# A nanobody against a DUF2116 family Zn-ribbon protein

A lysine on a loop, just ahead of a strand, offers a binder two kinds of surface: a charged tip for polar partners and a hydrocarbon stem for nonpolar ones. It belongs to the target considered here, a DUF2116 family Zn-ribbon domain-containing protein from Sphingobacteriaceae. The binder is a nanobody of 115 residues. All structures, and the effect of every replacement, are inferred from computation rather than measured.

Target sequence: MKTDIAPIKIHCEECNEILHGRTDKRFCSDLCRTSFNNRRRQKEAAIDPPFIQEIPKVILKNYRILRKLSAGEKITVKKSMLEKQGFNFKFMTSYYTTLDGDIYHFCFDLGYLPIKSDRILIVNQPSQIEI

Starting nanobody: EVQLVESGGGLVQTGDSLRLSCAASGSISRYDYVAWFRQAPGKQRELVARVLPGGYTEYADFAKVRFTISRDTAKQTVYLQMSSLRPEDTAVYYCAVSDVYVKYWGQGTQVTVSS

In silico complex, binder last:
Amino acid sequence: MKTDIAPIKIHCEECNEILHGRTDKRFCSDLCRTSFNNRRRQKEAAIDPPFIQEIPKVILKNYRILRKLSAGEKITVKKSMLEKQGFNFKFMTSYYTTLDGDIYHFCFDLGYLPIKSDRILIVNQPSQIEI
Amino acid sequence: EVQLVESGGGLVQTGDSLRLSCAASGSISRYDYVAWFRQAPGKQRELVARVLPGGYTEYADFAKVRFTISRDTAKQTVYLQMSSLRPEDTAVYYCAVSDVYVKYWGQGTQVTVSS
């Protein structure tokens, strides 16, 4: 005597509980769908080399140093003041080269221009953060 | 937008001194720097000297001994004192103000140094 063929069981892709209803259903709840998507995104981020997470932190530290020194004004400071606070001249978000060949470097909307006698001009240029 | 007017150019002899003036129609302090440039016939315009915030000055190598840039913030005027002038200093001298994106020029004043 042949028994009935067992029903095909479909499982939630997150919690693995048996799903009821439509055969194209993937999740038992919005909570599971959200959790699955969040875990997938975390896995994608984990394959990035470590510097992808670290360099933006350096740029943010640079920005905070410039913000602390400028206090809302255009100012000229010794380069050593930036160096003592751990400013990293390698990393920036953008730059602008003037017709005279000056190169302003920016961490977001705060920029700097190297000048003679080991000094740096700090400026604020809101247009440098417009996407 | 600021307007800049240069004056004080002219014909002088080798070894003479000359003072150029640049009157601004508004505040020069709001810019990143104010500068003097020069352009000889057939040559590119070149920086002579500039004044940055805090009163710091920079000079081209040819200018650092013989020329002095200064400003009078109350009069919105910039000066270029030139001494020991040579025929190679013959050029149109321009005043300019600059920041990251913006540069405004004066119309220039001719300086001619004869032998």

Numbering runs sequentially along each chain and follows no antibody scheme. The lysine is target Lys74, met at the outset by binder Arg30, Asp32 and Pro53. Of the nanobody's binding loops, CDR1 also reaches target Asp102 and Tyr104, CDR2 lies across Thr76, Ile115 and Leu121, and CDR3 covers Tyr96 and Phe106. Each mutant is compared with its parent, the best design up to that point.

## 1. D32N

If the binder takes on D32N in CDR1, its engagement with the target will likely be enhanced. Asp32 forms a salt bridge with target Lys74, hydrogen-bonds to Tyr104 and rests against Leu121. Asparagine, similar in size but neutral, keeps these partners and meets the lysine through a hydrogen bond.

Elsewhere, salt bridges appear from binder Asp99 to target Lys74 and from binder Asp61 to target Lys116, while binder Tyr56 loses its hydrogen bond to target Arg119. The gain may come from this wider rearrangement of charge pairs. The mutant becomes the parent.

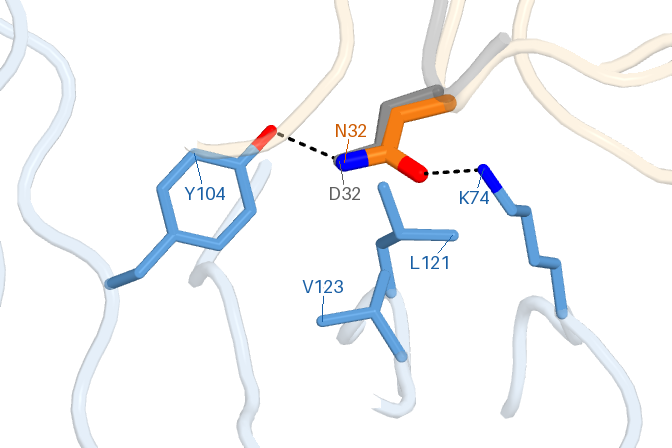
D32N beside target Lys74, Tyr104 and Leu121, with the old side chain in gray, the new one in orange and target residues in blue. These views use one predicted model apiece and draw its polar contacts as dashes; the text goes by what most predictions agree on, which may be fewer bonds.

## 2. R30K

The R30K mutant is predicted to engage the target about as strongly as the parent does. This CDR1 position hydrogen-bonds to target Lys74 through its backbone both before and after, which probably explains why one basic side chain serves as well as the other. The parent keeps Arg30.

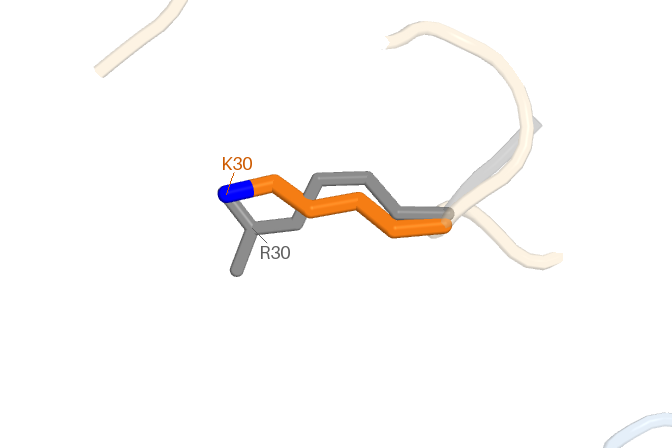
R30K, with no target residue near enough to be drawn.

## 3. Y33R

With Y33R, the binder is expected to bind far less tightly. Tyr33 in CDR1 donates a hydrogen bond to target Asp102. Arginine could in principle pair with that carboxylate, but the mutant cannot be placed reliably on the target, so its contacts are unknown. A flexible cation may be a poor substitute for a hydroxyl held on a rigid ring. Tyr33 stays.

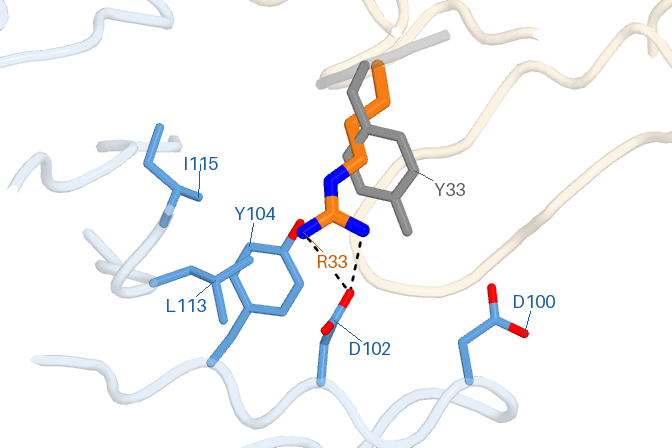
Y33R with target Asp100, Asp102 and Tyr104.

## 4. R50K

If the binder takes on R50K in CDR2, its engagement will likely be severely impaired. Arg50 forms a salt bridge with target Asp102, whereas lysine only grazes it. The links from binder Asn32 and Asp99 to target Lys74 also disappear, as does that from binder Asp61 to target Lys116. Positive charge alone seems insufficient here; arginine's longer reach and broad, flat guanidinium group may both matter. The replacement is dropped.

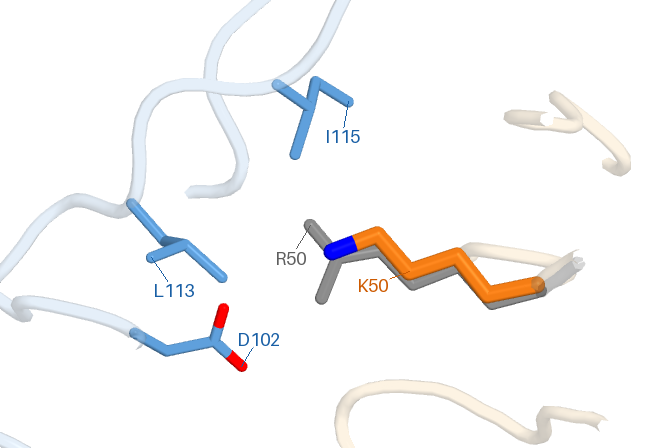
R50K with target Asp102, Leu113 and Ile115.

## 5. V100I

The V100I mutant is predicted to engage the target much less strongly than the parent does. Val100 in CDR3 nestles among target Tyr96, Tyr104, Phe106 and Gln125. Isoleucine keeps these neighbours and adds target Val123, while the bridge from binder Asp61 to target Lys116 is lost. A plausible reading is that valine already fills this aromatic patch, so that an extra carbon shifts the nanobody. Val100 is retained.

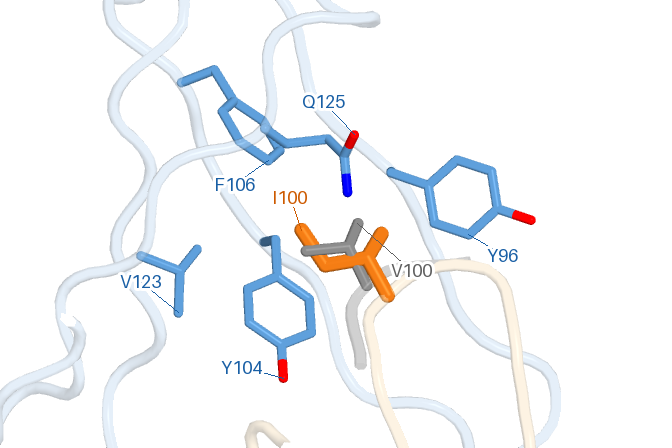
V100I among target Tyr96, Tyr104, Phe106, Val123 and Gln125.

## 6. Y31N, R50I and Y56F

With Y31N, R50I and Y56F together, the binder is expected to bind far less tightly. In the parent, Tyr31 brushes target Lys74, Arg50 pairs with target Asp102, and Tyr56 lies against target Thr76 and Arg119. No dependable arrangement emerges for the mutant. Isoleucine cannot form a salt bridge, making R50I a natural suspect after mutant 4, but the three effects cannot be separated. None is kept.

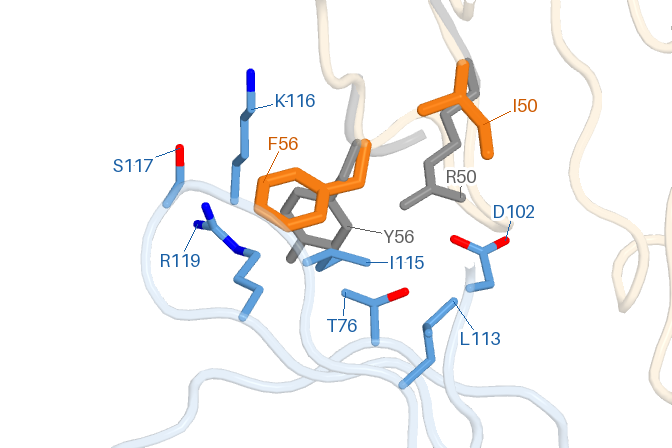
Y56F and R50I, laid onto the parent's pose, with target Thr76, Asp102, Ile115 and Arg119.

## 7. R50K, L52H and P53M

If CDR2 takes on R50K, L52H and P53M, engagement will likely be greatly impaired. This time Lys50 does bridge to target Asp102. His52 keeps the leucine's contact with target Ile115 but not Leu121, and Met53 reproduces the proline's contacts with target Lys74, Thr76 and Leu121.

Binder Tyr33 switches its hydrogen bond from target Asp102 to Asp100, and binder Glu58 and Tyr59 lose theirs to target Lys116, although Tyr56 regains its bond to target Arg119. R50K is damaging alone and could suffice, but its companions may contribute. The parent stands.

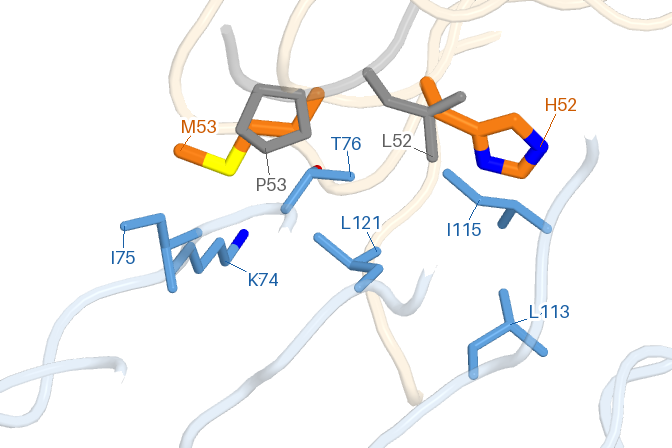
P53M and L52H with target Lys74, Thr76, Ile115 and Leu121.

## 8. L52F, P53A and Y59V

The mutant carrying L52F, P53A and Y59V is predicted to engage the target more strongly than the parent does. Phe52 rests on target Ile115, without the leucine's contact to Leu121. Ala53 still touches target Lys74 but gives up Leu121 and the backbone hydrogen bond to Thr76. Val59 preserves the backbone bond to target Lys116, and binder Tyr56 now also meets Ile115.

Aromatic rings gathered over the target's isoleucine may make a better nonpolar fit, but the contacts do not clearly explain the gain or assign it to one replacement. All three are carried forward.

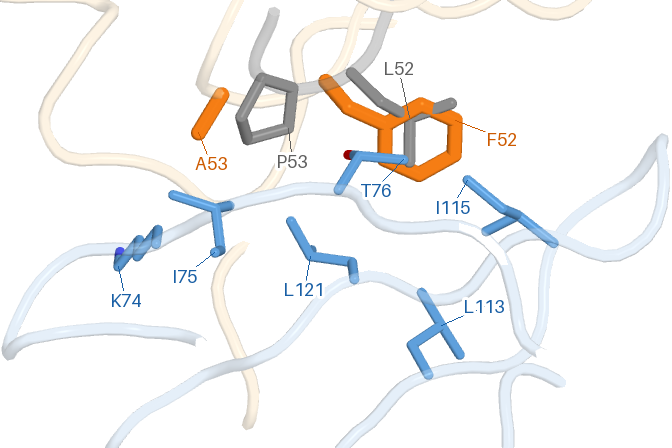
P53A and L52F with target Lys74, Thr76, Ile115 and Leu121.

## 9. F52H, Y101P and K103I

With F52H, Y101P and K103I, the binder is expected to bind much less tightly. In the parent, Phe52 covers target Ile115. In CDR3, Tyr101 lies along target Tyr96, Gln125 and Ser127 and hydrogen-bonds to Gln128, while Lys103 pairs with target Asp100. The replacements make one ring polar, exchange another for a backbone-constraining proline and remove a charge. Any of these could matter, and the mutant's placement is too uncertain to say which. It is set aside.

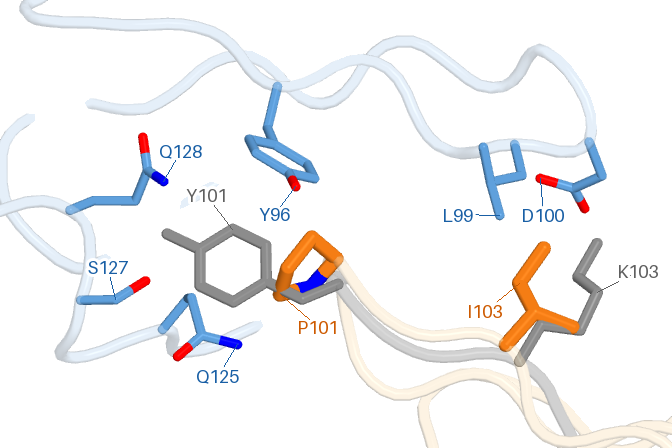
Y101P and K103I with target Tyr96, Asp100, Gln125, Ser127 and Gln128.

## 10. Y31W, N32R and V59L

If the binder takes on Y31W, N32R and V59L, its engagement will likely be sharply impaired. The parent's Tyr31 skims target Lys74, Asn32 hydrogen-bonds to target Lys74 and Tyr104, and Val59 holds target Lys116 through its backbone. The mutant has no trustworthy modelled position. Arginine at 32 would bring bulk and positive charge beside the target's lysine, a possible cause that is not tested alone. The parent is unchanged.

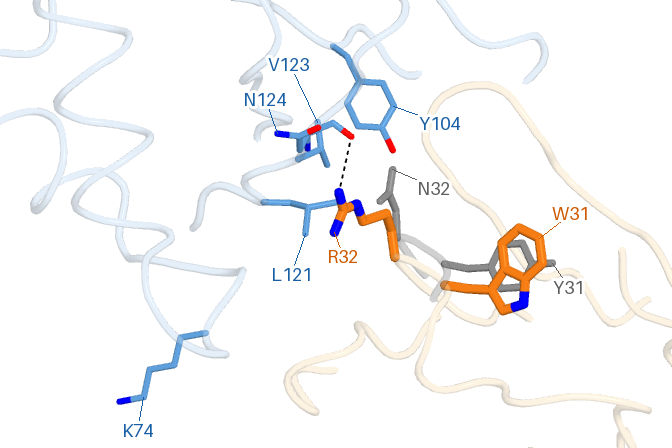
N32R and Y31W with target Lys74, Tyr104 and Leu121.

## 11. G54D

The G54D mutant is predicted to engage the target more strongly than the parent does. Gly54 in CDR2 makes no lasting contact. Aspartate lies against target Ile75 and Thr76 and hydrogen-bonds to both the backbone and the side chain of the threonine, which binder Phe52 now touches too. A short carboxylate can accept bonds from a backbone amide and a nearby hydroxyl at once, which probably suits this strand. This mutant is the new parent.

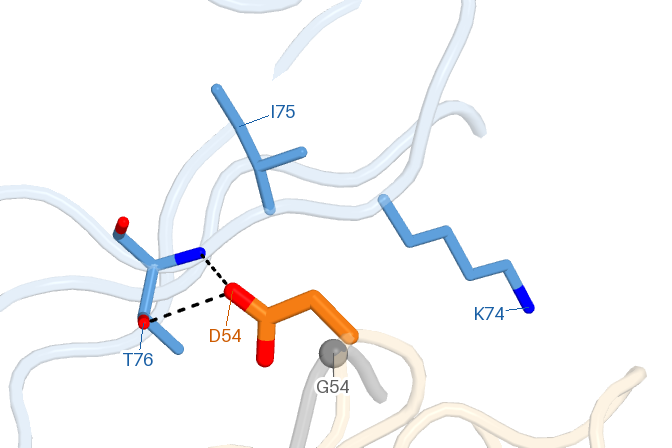
G54D with target Lys74, Ile75 and Thr76.

## 12. Y31G

With Y31G, the binder is expected to bind less tightly. Tyr31 has only a glancing contact with target Lys74, and glycine has no steady contact at all. Its neighbours are affected, however: Arg30 and Asn32 lose their hydrogen bonds to that lysine, and Tyr33 no longer rests against target Asp102. New contacts from binder Asp54 to target Lys74 and Ile75, and from binder Tyr56 to target Arg119, do not compensate. The tyrosine may support the shape of CDR1, which glycine would loosen. Tyr31 remains.

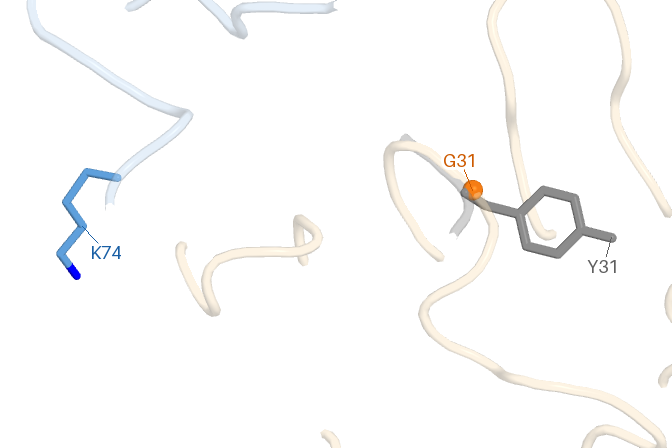
Y31G beside target Lys74.

## 13. D99S

If the binder takes on D99S in CDR3, its engagement will likely be roughly preserved. The salt bridge from Asp99 to target Lys74 goes, serine scarcely reaches target Tyr104, and binder Asn32 loses its bond to the lysine. These links apparently add little on balance, perhaps because water competes well for the same polar groups. The parent keeps Asp99.

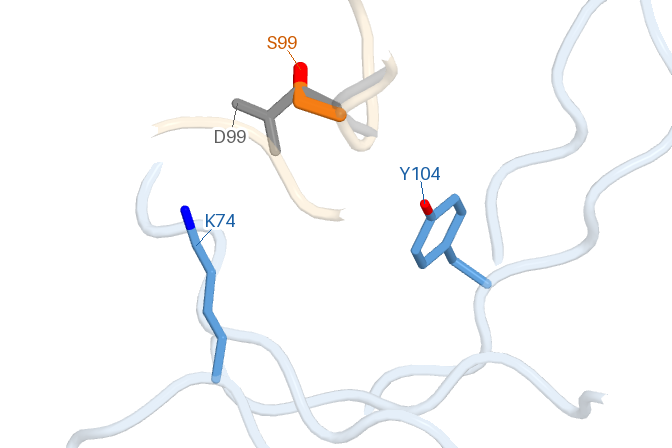
D99S with target Lys74 and Tyr104.

## 14. D54E

The D54E mutant is predicted to engage the target less strongly than the parent does. Glutamate makes the same kinds of contact with target Ile75 and Thr76 as aspartate, and the only loss is the packing of binder Tyr33 against target Asp102. The contacts explain little here; a longer, more flexible side chain may cost more to hold in place. Asp54 stays.

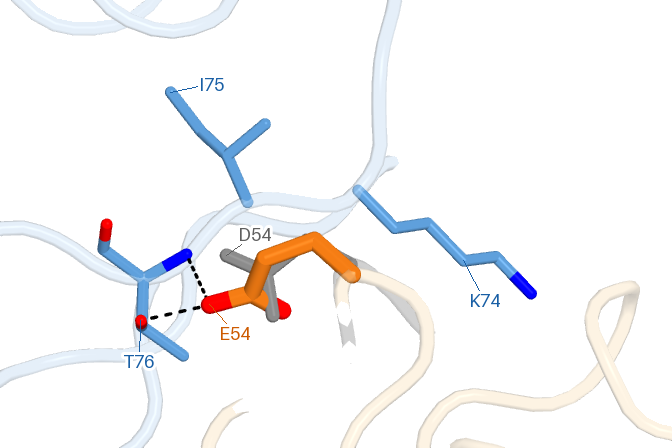
D54E with target Lys74, Ile75 and Thr76.

## 15. F52V, V59W and K103R

With F52V, V59W and K103R, the binder is expected to bind far less tightly. Phe52 spans target Thr76, Ile115 and Leu121, whereas valine reaches only Leu121. Trp59 keeps the backbone bond to target Lys116, Arg103 bridges to target Asp102 as well as Asp100, and binder Glu58 gains contact with target Ile115. Lost coverage at position 52 may outweigh these additions, though either of the larger side chains could also be at fault. The set is discarded.

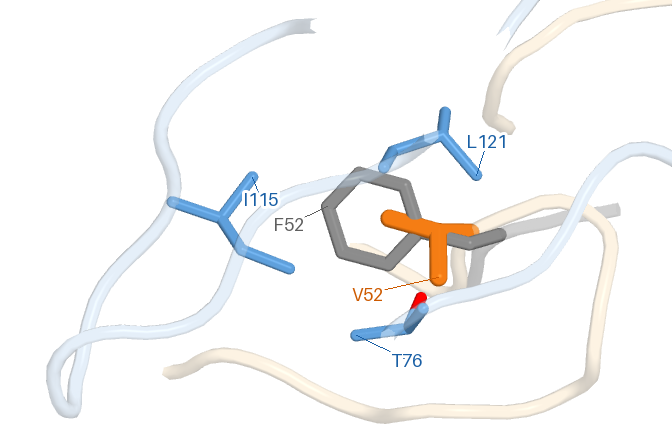
F52V with target Thr76, Ile115 and Leu121.

## 16. Y33D, A53D and S98K

If the binder takes on Y33D, A53D and S98K, its engagement will likely be heavily impaired. Asp33 loses the tyrosine's hold on target Asp102, and Asp53 touches target Lys74 as alanine does, with no salt bridge. Lys98, replacing a serine without steady contacts, pairs with target Asp102 while binder Arg50 lets go of it.

Binder Ser29 gains a backbone bond to target Lys74, but the bonds from Asn32 to that lysine and from Val59 to target Lys116 vanish. The combined change seems to disrupt the arrangement around Asp102, and it is not adopted.

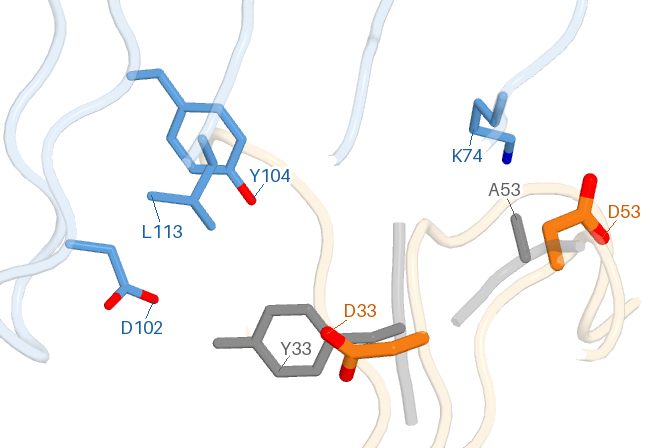
Y33D and A53D with target Lys74, Asp102, Tyr104 and Leu113.

## 17. D54Y, Y56V and S98A

The mutant carrying D54Y, Y56V and S98A is predicted to engage the target far less strongly than the parent does. It removes the carboxylate that bonds to target Thr76, the ring that lies over target Thr76, Ile115 and Arg119, and a serine with no persistent contact. The CDR2 replacements are the likelier causes, but no reliable model of the complex is available to confirm this. The parent is retained.

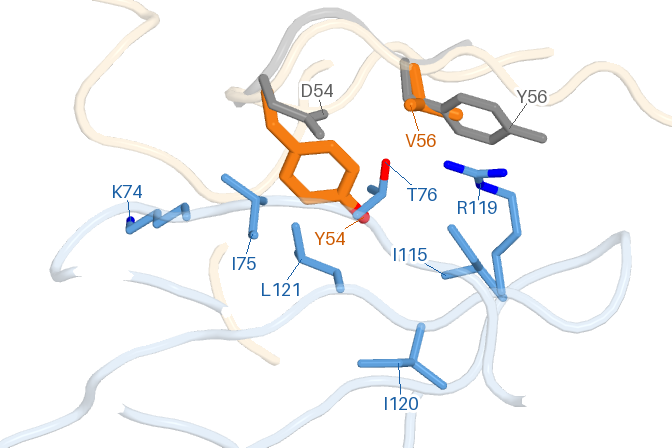
D54Y and Y56V, laid onto the parent's pose, with target Ile75, Thr76, Ile115 and Arg119.

## The resulting design

The best design is mutant 11, which carries D32N, L52F, P53A, G54D and Y59V. Its interface is modelled with confidence, and its predicted binding is far better than that of the starting nanobody.

Final sequence: EVQLVESGGGLVQTGDSLRLSCAASGSISRYNYVAWFRQAPGKQRELVARVFADGYTEVADFAKVRFTISRDTAKQTVYLQMSSLRPEDTAVYYCAVSDVYVKYWGQGTQVTVSS

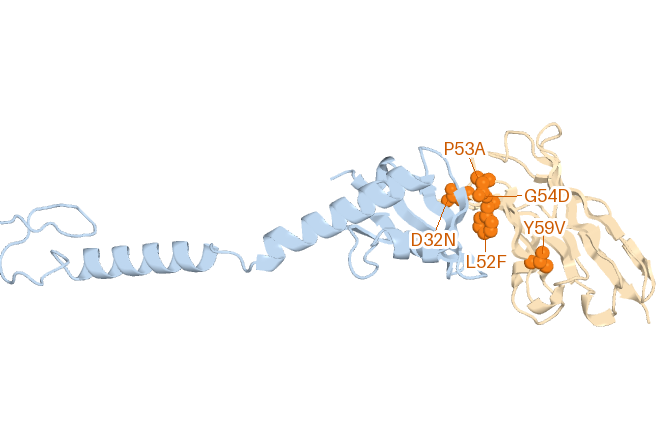
The whole final complex, with the target in pale blue, the binder in pale orange and the side chains that differ from the start as orange spheres.

## What the target asks of a binder

The predictions favor short polar side chains around the target's Lys74 and Thr76. Asparagine at binder position 32 is preferred to aspartate, and aspartate at 54 to either glycine or glutamate. At the target's acidic pair, they favor binder Arg50 and Tyr33 against Asp102, with Lys103 facing Asp100.

Nonpolar contact appears to depend on size. The favored design lays the aromatic rings of Phe52 and Tyr56 over target Ile115 and Thr76, and sets Val100 among the target's aromatic residues with Tyr101 alongside. Of these, only position 100 is tested alone. Binder Tyr31 is worth keeping despite its slight contact, whereas position 30 tolerates lysine and position 99 serine.

The predictions disfavor lysine at binder position 50, arginine at 33, isoleucine at 100 and glycine at 31. Several of the costly replacements look conservative, and some mutants add contacts yet fare worse, so side-chain length and shape deserve as much attention here as charge.